User: The target is a DUF2147 domain-containing protein from Hyphomicrobiales.

Target sequence: MNVVRLRLALTAFLMTTSPSLADDVLGTWSRDNGAVHVKFDTCGDAICGNIAWLKPGANTKAKVGQRLFYDMRPDGTNSWTGRAVNPDNGSIYSGKMAIEGSTLSTSGCIIGGLICKSANWRRVP

Starting nanobody sequence: QLQLVESGGGLVQAGGSMRLSCAASRNVEKDSVGWHRQAPGKQRELVAKILNRFKDYADSVKGRFTISRDNTKNTVYLQMNSLKVEDTAVYYCAAYSRDDDRFYWGQGTQVTVSS

The predicted pose of the binder on its target:
């Protein structure tokens, strides 16, 4: 229930007390190298990320629509953990992602191991 | 080439604290850097790692150990609190270099926790 207005003396915004349920990671992000966009959506009770666009001529077996992240679940403020997929060979990694400011960072690590890949992303307008 | 040199190990009483340092010969912000440990008769295990802003810990050390990196000093730290006798091991700094597609290891530093 919104109280729209007060007048004259001060300006106050009365907002509902419902918490924001907007998930900051949802939507489309471009990797810093400009070669791939990923779109994050809800999938069941988790978040998935699929390739939304690939730069023409990229040397990759990846295809638009292919899943890069799945089973991503909250793991702290603006942070998620789940699974990451190498789209070239299907290998599955322990996945993490976090937002800080305008940057999304992602990582995928071999389970229990030090072999990891990471990337930074910017939101697509 | 990447060289890693550990320091800070030694003898400490149970319940105490110790900080290990891993000095790298170059910036390692883009590398996956971790601390492994090997107790006598056991397999080497990864206890903590850092890559970019992401940190990860073995269940046995969560809440007690903290990994961090100072990029101006090319140094990765392991702060170990509430130490237990079972934390006794040789601790190794390791890095996986994405550019080289290979591991680099330090020579290890002994941590001994006495009761």
């Amino acid at each position: 229930m919104n109280v729209v207005r007060l007048r004259l003396a001060l300006t106050a915004f009365l907002m509902t007390t419902s918490p924001s349920l907007a998930d900051d990671v949802l939507g489309t992000w471009s990797r810093d190298n400009g070669a791939v966009h990923v779109k994050f959506d809800t999938c069941g009770d988790a978040i998935c990320g699929n390739i939304a666009w690939l730069k023409p001529g990229a040397n990759t077996k990846a295809k638009v629509g292919q899943r890069l992240f799945y089973d991503m679940r909250p793991d702290g403020t603006n942070s998620w953990t789940g699974r990451a997929v190498n789209p070239d060979n299907g290998s599955i990694y322990s996945g993490k992602m976090a937002i800080e400011g305008s940057t999304l960072s992602t990582s995928g690590c071999i389970i229990g191991g030090l072999i990891c890949k990471s990337a930074n992303w910017r939101r697509v307008p | 080439q990447l060289q890693l040199v550990e320091s800070g190990g030694g003898l400490v009483q149970a319940g105490g604290s110790m900080r290990l340092s891993c000095a790298a010969s170059r910036n390692v912000e883009k590398d996956s850097v971790g601390w492994h440990r090997q107790a006598p008769g056991k397999q080497r295990e990864l206890v903590a790692k850092i890559l970019n802003r992401f940190k990860d810990y073995a269940d046995s050390v969560k809440g007690r150990f903290t990994i961090s990196r100072d990029n101006t000093k090319n140094t990765v730290y392991l702060q170990m609190n509430s130490l237990k006798v079972e934390d006794t091991a040789v601790y190794y700094c390791a890095a996986y270099s994405r550019d080289d597609d290979r591991f680099y290891w330090g020579q290890g530093t002994q941590v001994t926790v006495s009761s």

Reply: All structures and binding effects discussed here are computed, not measured.

User: What does A94D, in the nanobody's CDR3, do?

Reply: Predicted affinity falls sharply. A94 only grazes the target's L114, and with aspartate there, no reliable complex is modelled. A charge probably fits poorly so close to that hydrophobic side chain. The starting sequence remains the current lead.

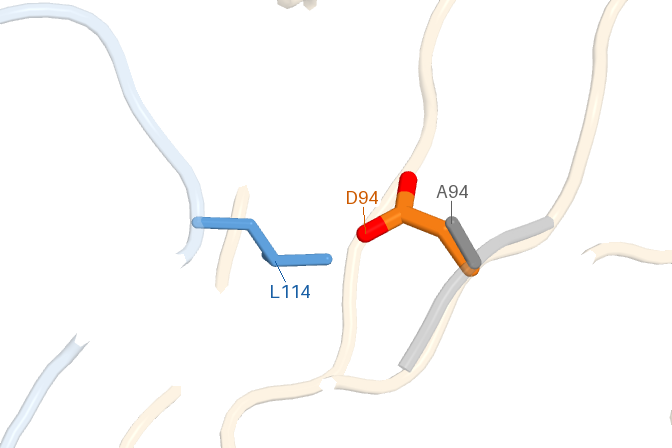
A94D is overlaid on the earlier design's pose beside target L114, with the old side chain gray, the new one orange and target residues blue. Here and below, any dashes link polar atoms that lie close in one sampled model; the discussion ignores those that don't recur across predictions.

User: What about R53I in CDR2?

Reply: This change is computed to be favorable. Arginine forms a salt bridge with target E100 and a hydrogen bond with target S105. Isoleucine gives up both bonds but still rests against both residues, which suggests that fit matters more here than those polar links. This variant becomes the current lead.

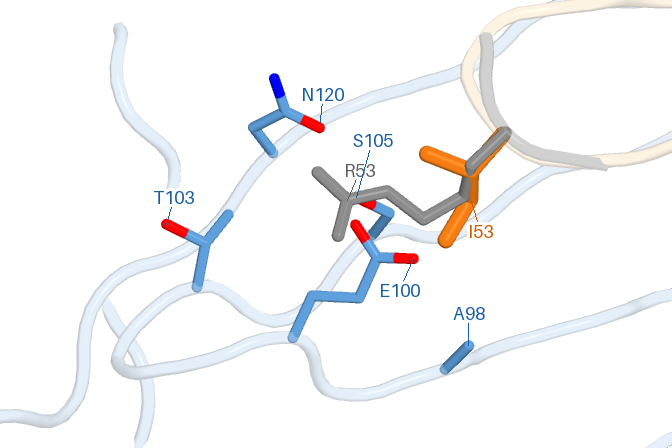
R53I is shown with target A98, E100, T103, S105 and N120.

User: And if that position then takes lysine, I53K?

Reply: It is predicted to be strongly deleterious. Where isoleucine lies against target E100 and S105, the lysine variant has no dependable binding geometry. Charge alone cannot explain this, since arginine supports a modelled complex, but a nearby glutamate is evidently no guarantee that lysine will suit. I53 stays.

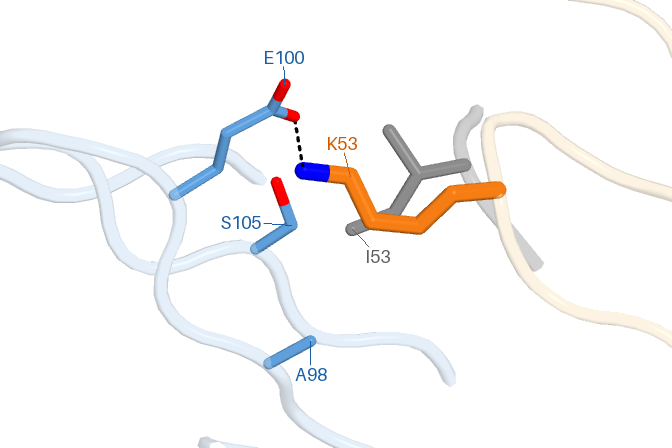
I53K is shown with target A98, E100 and S105.

User: How does the neighboring change N52S fare?

Reply: Predicted affinity falls. N52 hydrogen-bonds to target N120, whereas serine only brushes target S105, S118 and N120. Serine is polar too, but it is probably too short to make the same bond. The current lead keeps N52.

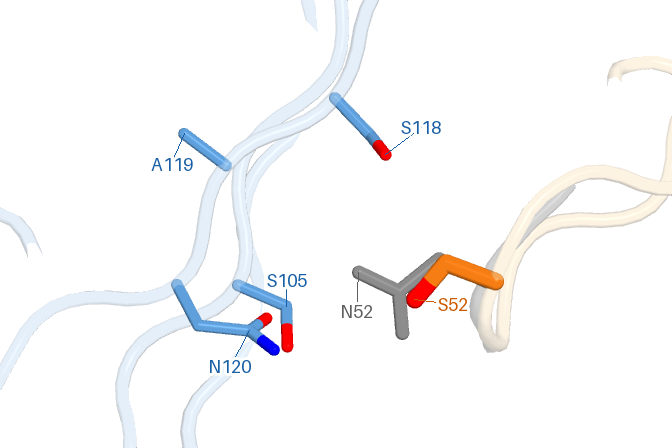
N52S appears beside target S105, S118, A119 and N120.

User: What happens with F54N, also in CDR2?

Reply: The change is computed to be highly unfavorable. F54 lies across two stretches of target strand, touching K96, M97 and A98 on one and S105, T106 and S107 on the other. The asparagine variant cannot be placed with confidence, plausibly because a small polar amide cannot replace a broad aromatic face. F54 is retained.

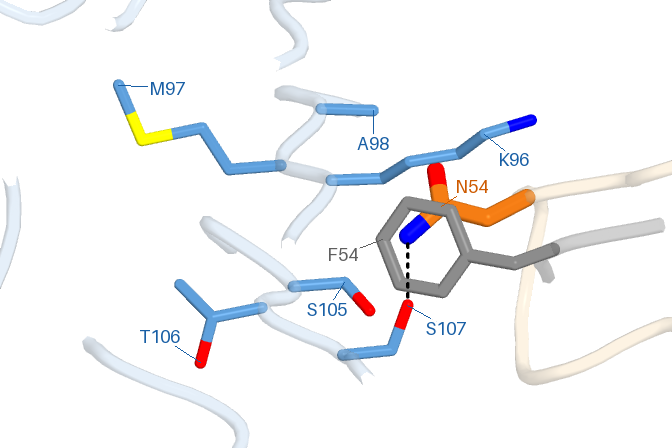
F54N is shown with target K96, M97, A98, S105, T106 and S107.

User: What is the effect of R98L in CDR3?

Reply: It is predicted to be roughly neutral. R98 touches target K117, bringing two positive charges close together. Leucine keeps that contact without the charge, so removing the apparent repulsion does not seem to be enough by itself. The current lead still carries R98.

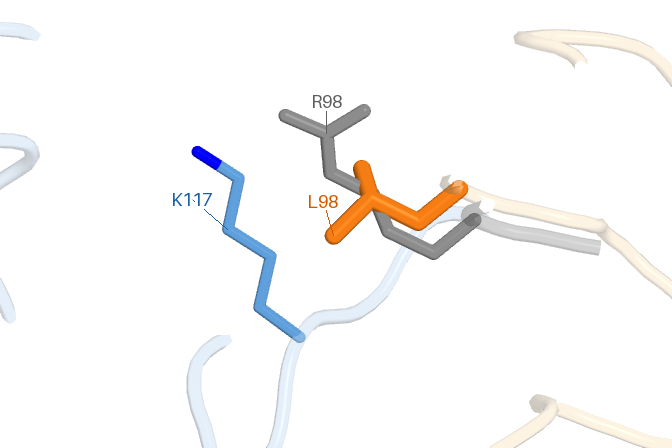
R98L appears next to target K117.

User: And S32M in CDR1?

Reply: Predicted affinity falls steeply. S32 sits against L114 in a target loop and hydrogen-bonds to its backbone. Methionine yields no trustworthy complex. It lacks the hydroxyl and is much longer, so it may crowd a spot where the two chains come close. S32 stays.

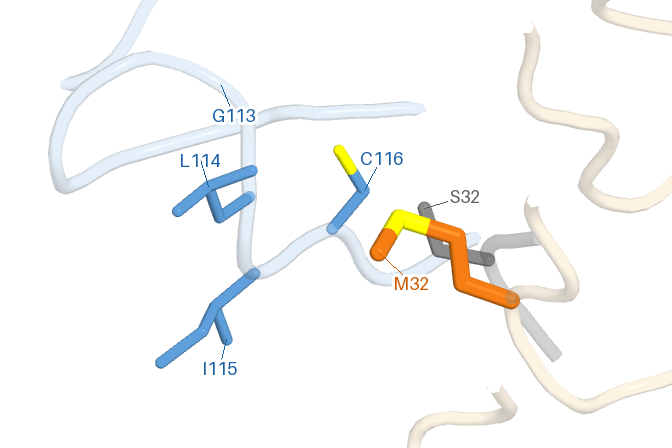
S32M is shown with target G113, L114, I115 and C116.

User: What does L51A do in CDR2?

Reply: It is predicted to be beneficial. Leucine touches target C116, K117 and S118, while alanine reaches only C116. However, the binder's neighboring N52 gains hydrogen bonds to the backbone of target T106 and A119. The smaller side chain may let CDR2 settle closer to the strands. L51A joins R53I in the current lead.

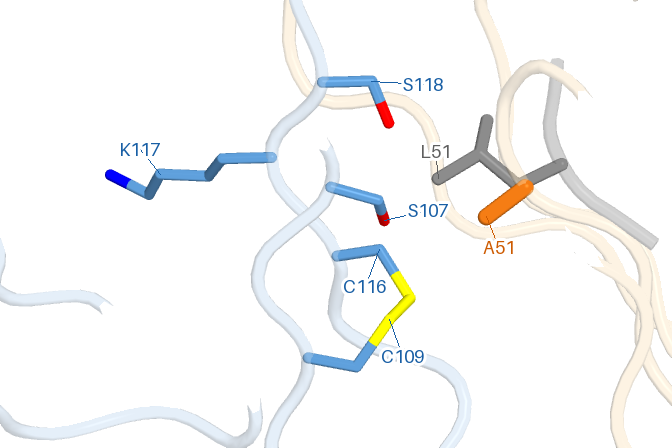
L51A is shown among target S107, C109, C116, K117 and S118.

User: Back in CDR3, how about R98E?

Reply: Predicted affinity rises. In the current lead, R98 is near two positive target residues, R31 and K117. Glutamate keeps the K117 contact and reverses the charge. Since leucine makes little difference, albeit before L51A is added, the gain may come from general attraction to this positive patch, though no salt bridge is modelled. R98E is carried forward.

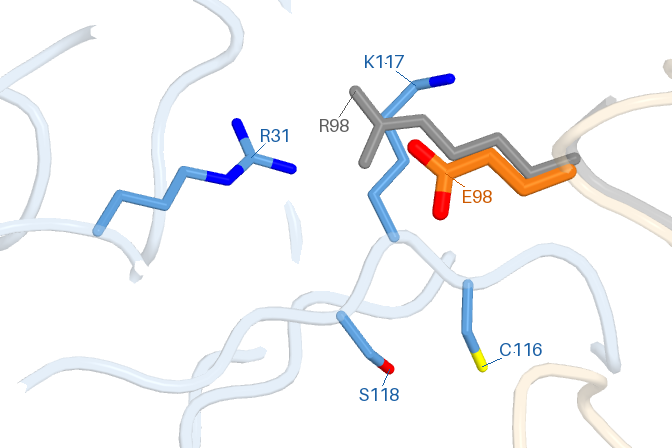
R98E appears with target R31, C116, K117 and S118.

User: What follows from K49G in CDR2?

Reply: This variant is computed to be very unfavorable. K49 lies against target C109, L114 and C116 and hydrogen-bonds to the backbone of target G113. Lysine seems to serve twice, with its hydrocarbon stem meeting nonpolar side chains and its amine available for bonding. Glycine offers neither, and no convincing complex emerges. K49 is kept.

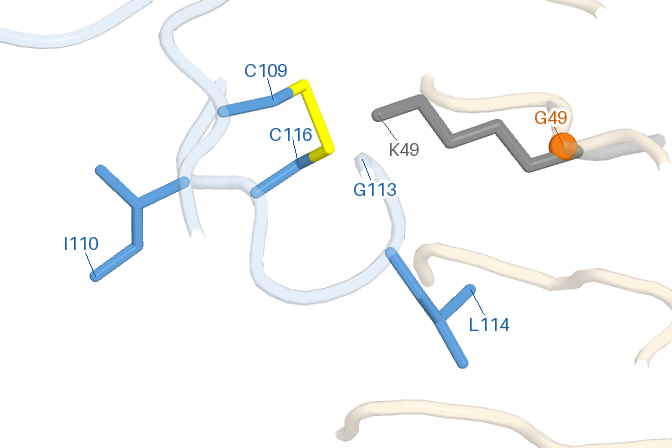
K49G is shown with target C109, I110, G113, L114 and C116.

User: How does N52Y compare with the current lead?

Reply: It is predicted to be strongly deleterious. N52 now hydrogen-bonds to target N120 and to the backbone of T106 and A119, and it also touches S118. Tyrosine keeps only the S118 contact. Together with the serine result, this suggests that the site needs an amide's particular reach and bonding pattern. N52 remains.

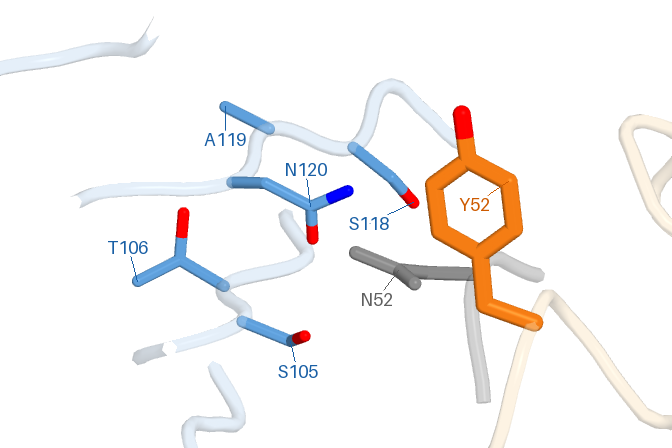
N52Y appears beside target S105, T106, S118, A119 and N120.

User: What about F103I in CDR3?

Reply: The change is computed to be favorable. Phenylalanine contacts L114 and I115 in the target loop, and isoleucine contacts just I115. A smaller hydrophobic side chain may fit more comfortably, but the contacts do not explain the gain. The current lead takes on F103I.

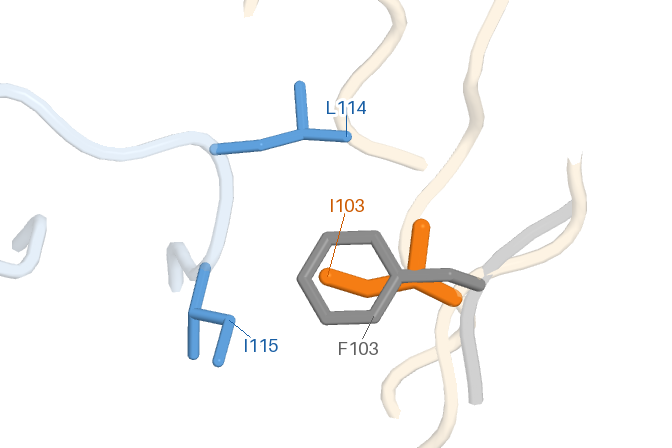
F103I is shown with target L114 and I115.

User: What does F54M do in CDR2?

Reply: Predicted affinity falls a long way. Of the strand surface that phenylalanine covers, methionine reaches only target K96. The binder's N52 also loses its bonds to the backbone of target T106 and A119. Hydrophobic character alone appears insufficient, and the ring may help hold the rest of CDR2 in position. The change is not kept.

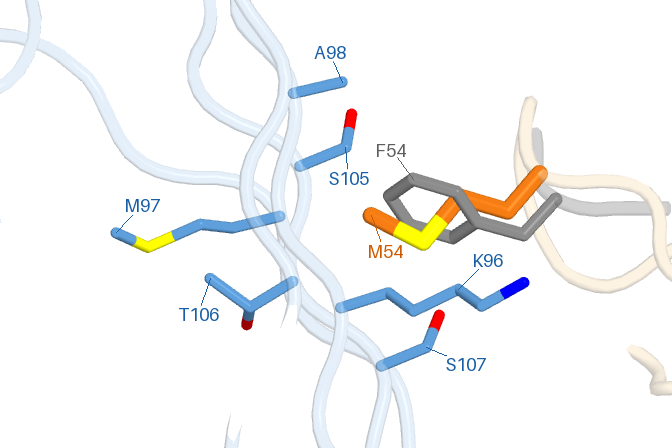
F54M appears with target K96, M97, A98, S105, T106 and S107.

User: And F54G?

Reply: It is computed to be highly unfavorable. Glycine removes the whole side chain that spans target K96 to A98 and S105 to S107, and the variant has no credible bound arrangement. Extra backbone flexibility may add to the cost. The current lead is unchanged.

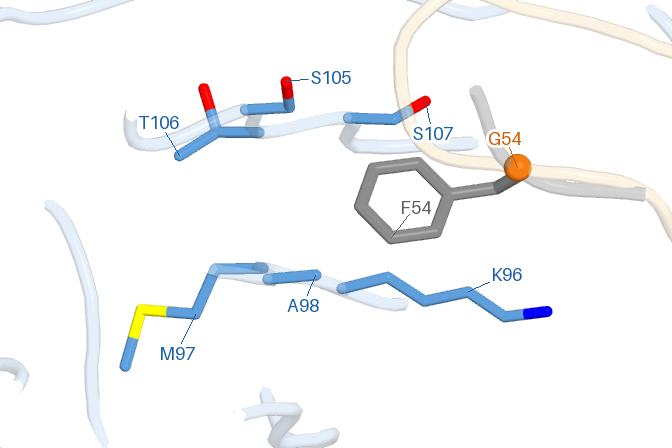
F54G is overlaid on the earlier design's pose, with target K96, M97, A98, S105, T106 and S107.

User: How does a branched side chain fare there, with F54I?

Reply: Predicted affinity again falls sharply. Isoleucine keeps most of the ring's target partners, missing only A98, but its neighbors' contacts change. Binder A51 leaves target C116, and binder N52 loses its bond to the target T106 backbone and its contact with S118. N52 gains a hydrogen bond to target S105, and binder D56 now presses against target K96, but these apparently do not compensate. The flat shape of the ring seems to matter, and F54 stays.

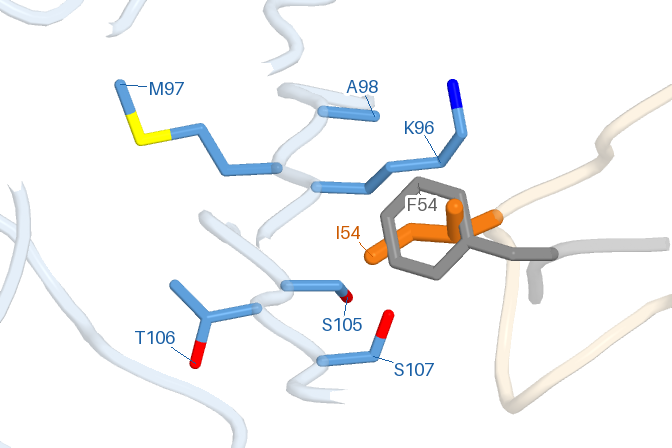
F54I is shown beside target K96, M97, A98, S105, T106 and S107.

User: What happens with S32G in CDR1?

Reply: It is predicted to be severely deleterious. In the current lead, S32 rests against target L114 and C116, which glycine hardly reaches. Binder K49 also loses contact with target L114, and binder I103 with target I115. Given the methionine result, this position appears to need a small side chain to help seat the target loop. S32 is retained.

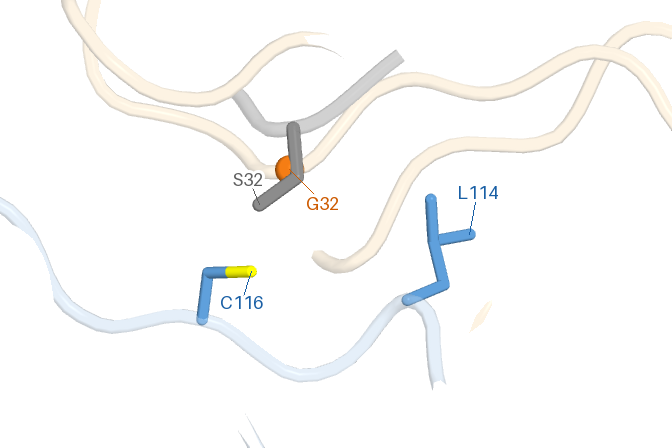
S32G appears with target L114 and C116.

User: Which design is best overall?

Reply: It is the variant carrying L51A, R53I, R98E and F103I. Its predicted affinity is far above that of the starting nanobody, and its interface is modelled with confidence.

Final sequence: QLQLVESGGGLVQAGGSMRLSCAASRNVEKDSVGWHRQAPGKQRELVAKIANIFKDYADSVKGRFTISRDNTKNTVYLQMNSLKVEDTAVYYCAAYSEDDDRIYWGQGTQVTVSS

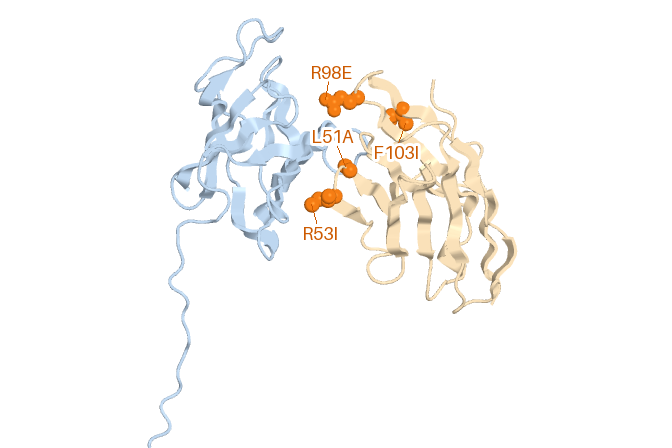
The whole final complex is shown with the target pale blue, the binder pale orange and the side chains that differ from the start as orange spheres.

User: What does this target want from a binder?

Reply: The predictions favor a binder that holds both the target's strands and its hydrophobic loop. CDR2 carries the strand contact. It needs the aromatic ring of F54 across target K96 to A98 and S105 to S107, and the amide of N52 bonded to target N120 and the nearby backbone. A small residue at binder position 51 appears to make room for those backbone bonds, and isoleucine is preferred to arginine or lysine at 53. Binder D56 adds a salt bridge to target K96, though no variant tests it.

Around target G113 to C116, the predictions favor a small serine at binder position 32, a long lysine at 49 and isoleucine over phenylalanine at 103. Binder H36, L46 and Y96 also line this region but are untested. Near target R31 and K117, a negative charge is preferred at binder position 98.

The predictions argue against replacing the F54 ring with nonaromatic side chains, even hydrophobic ones, and against trading N52 for a shorter or much bulkier residue. They also disfavor glycine at 32 or 49, methionine at 32, lysine at 53 and aspartate at 94.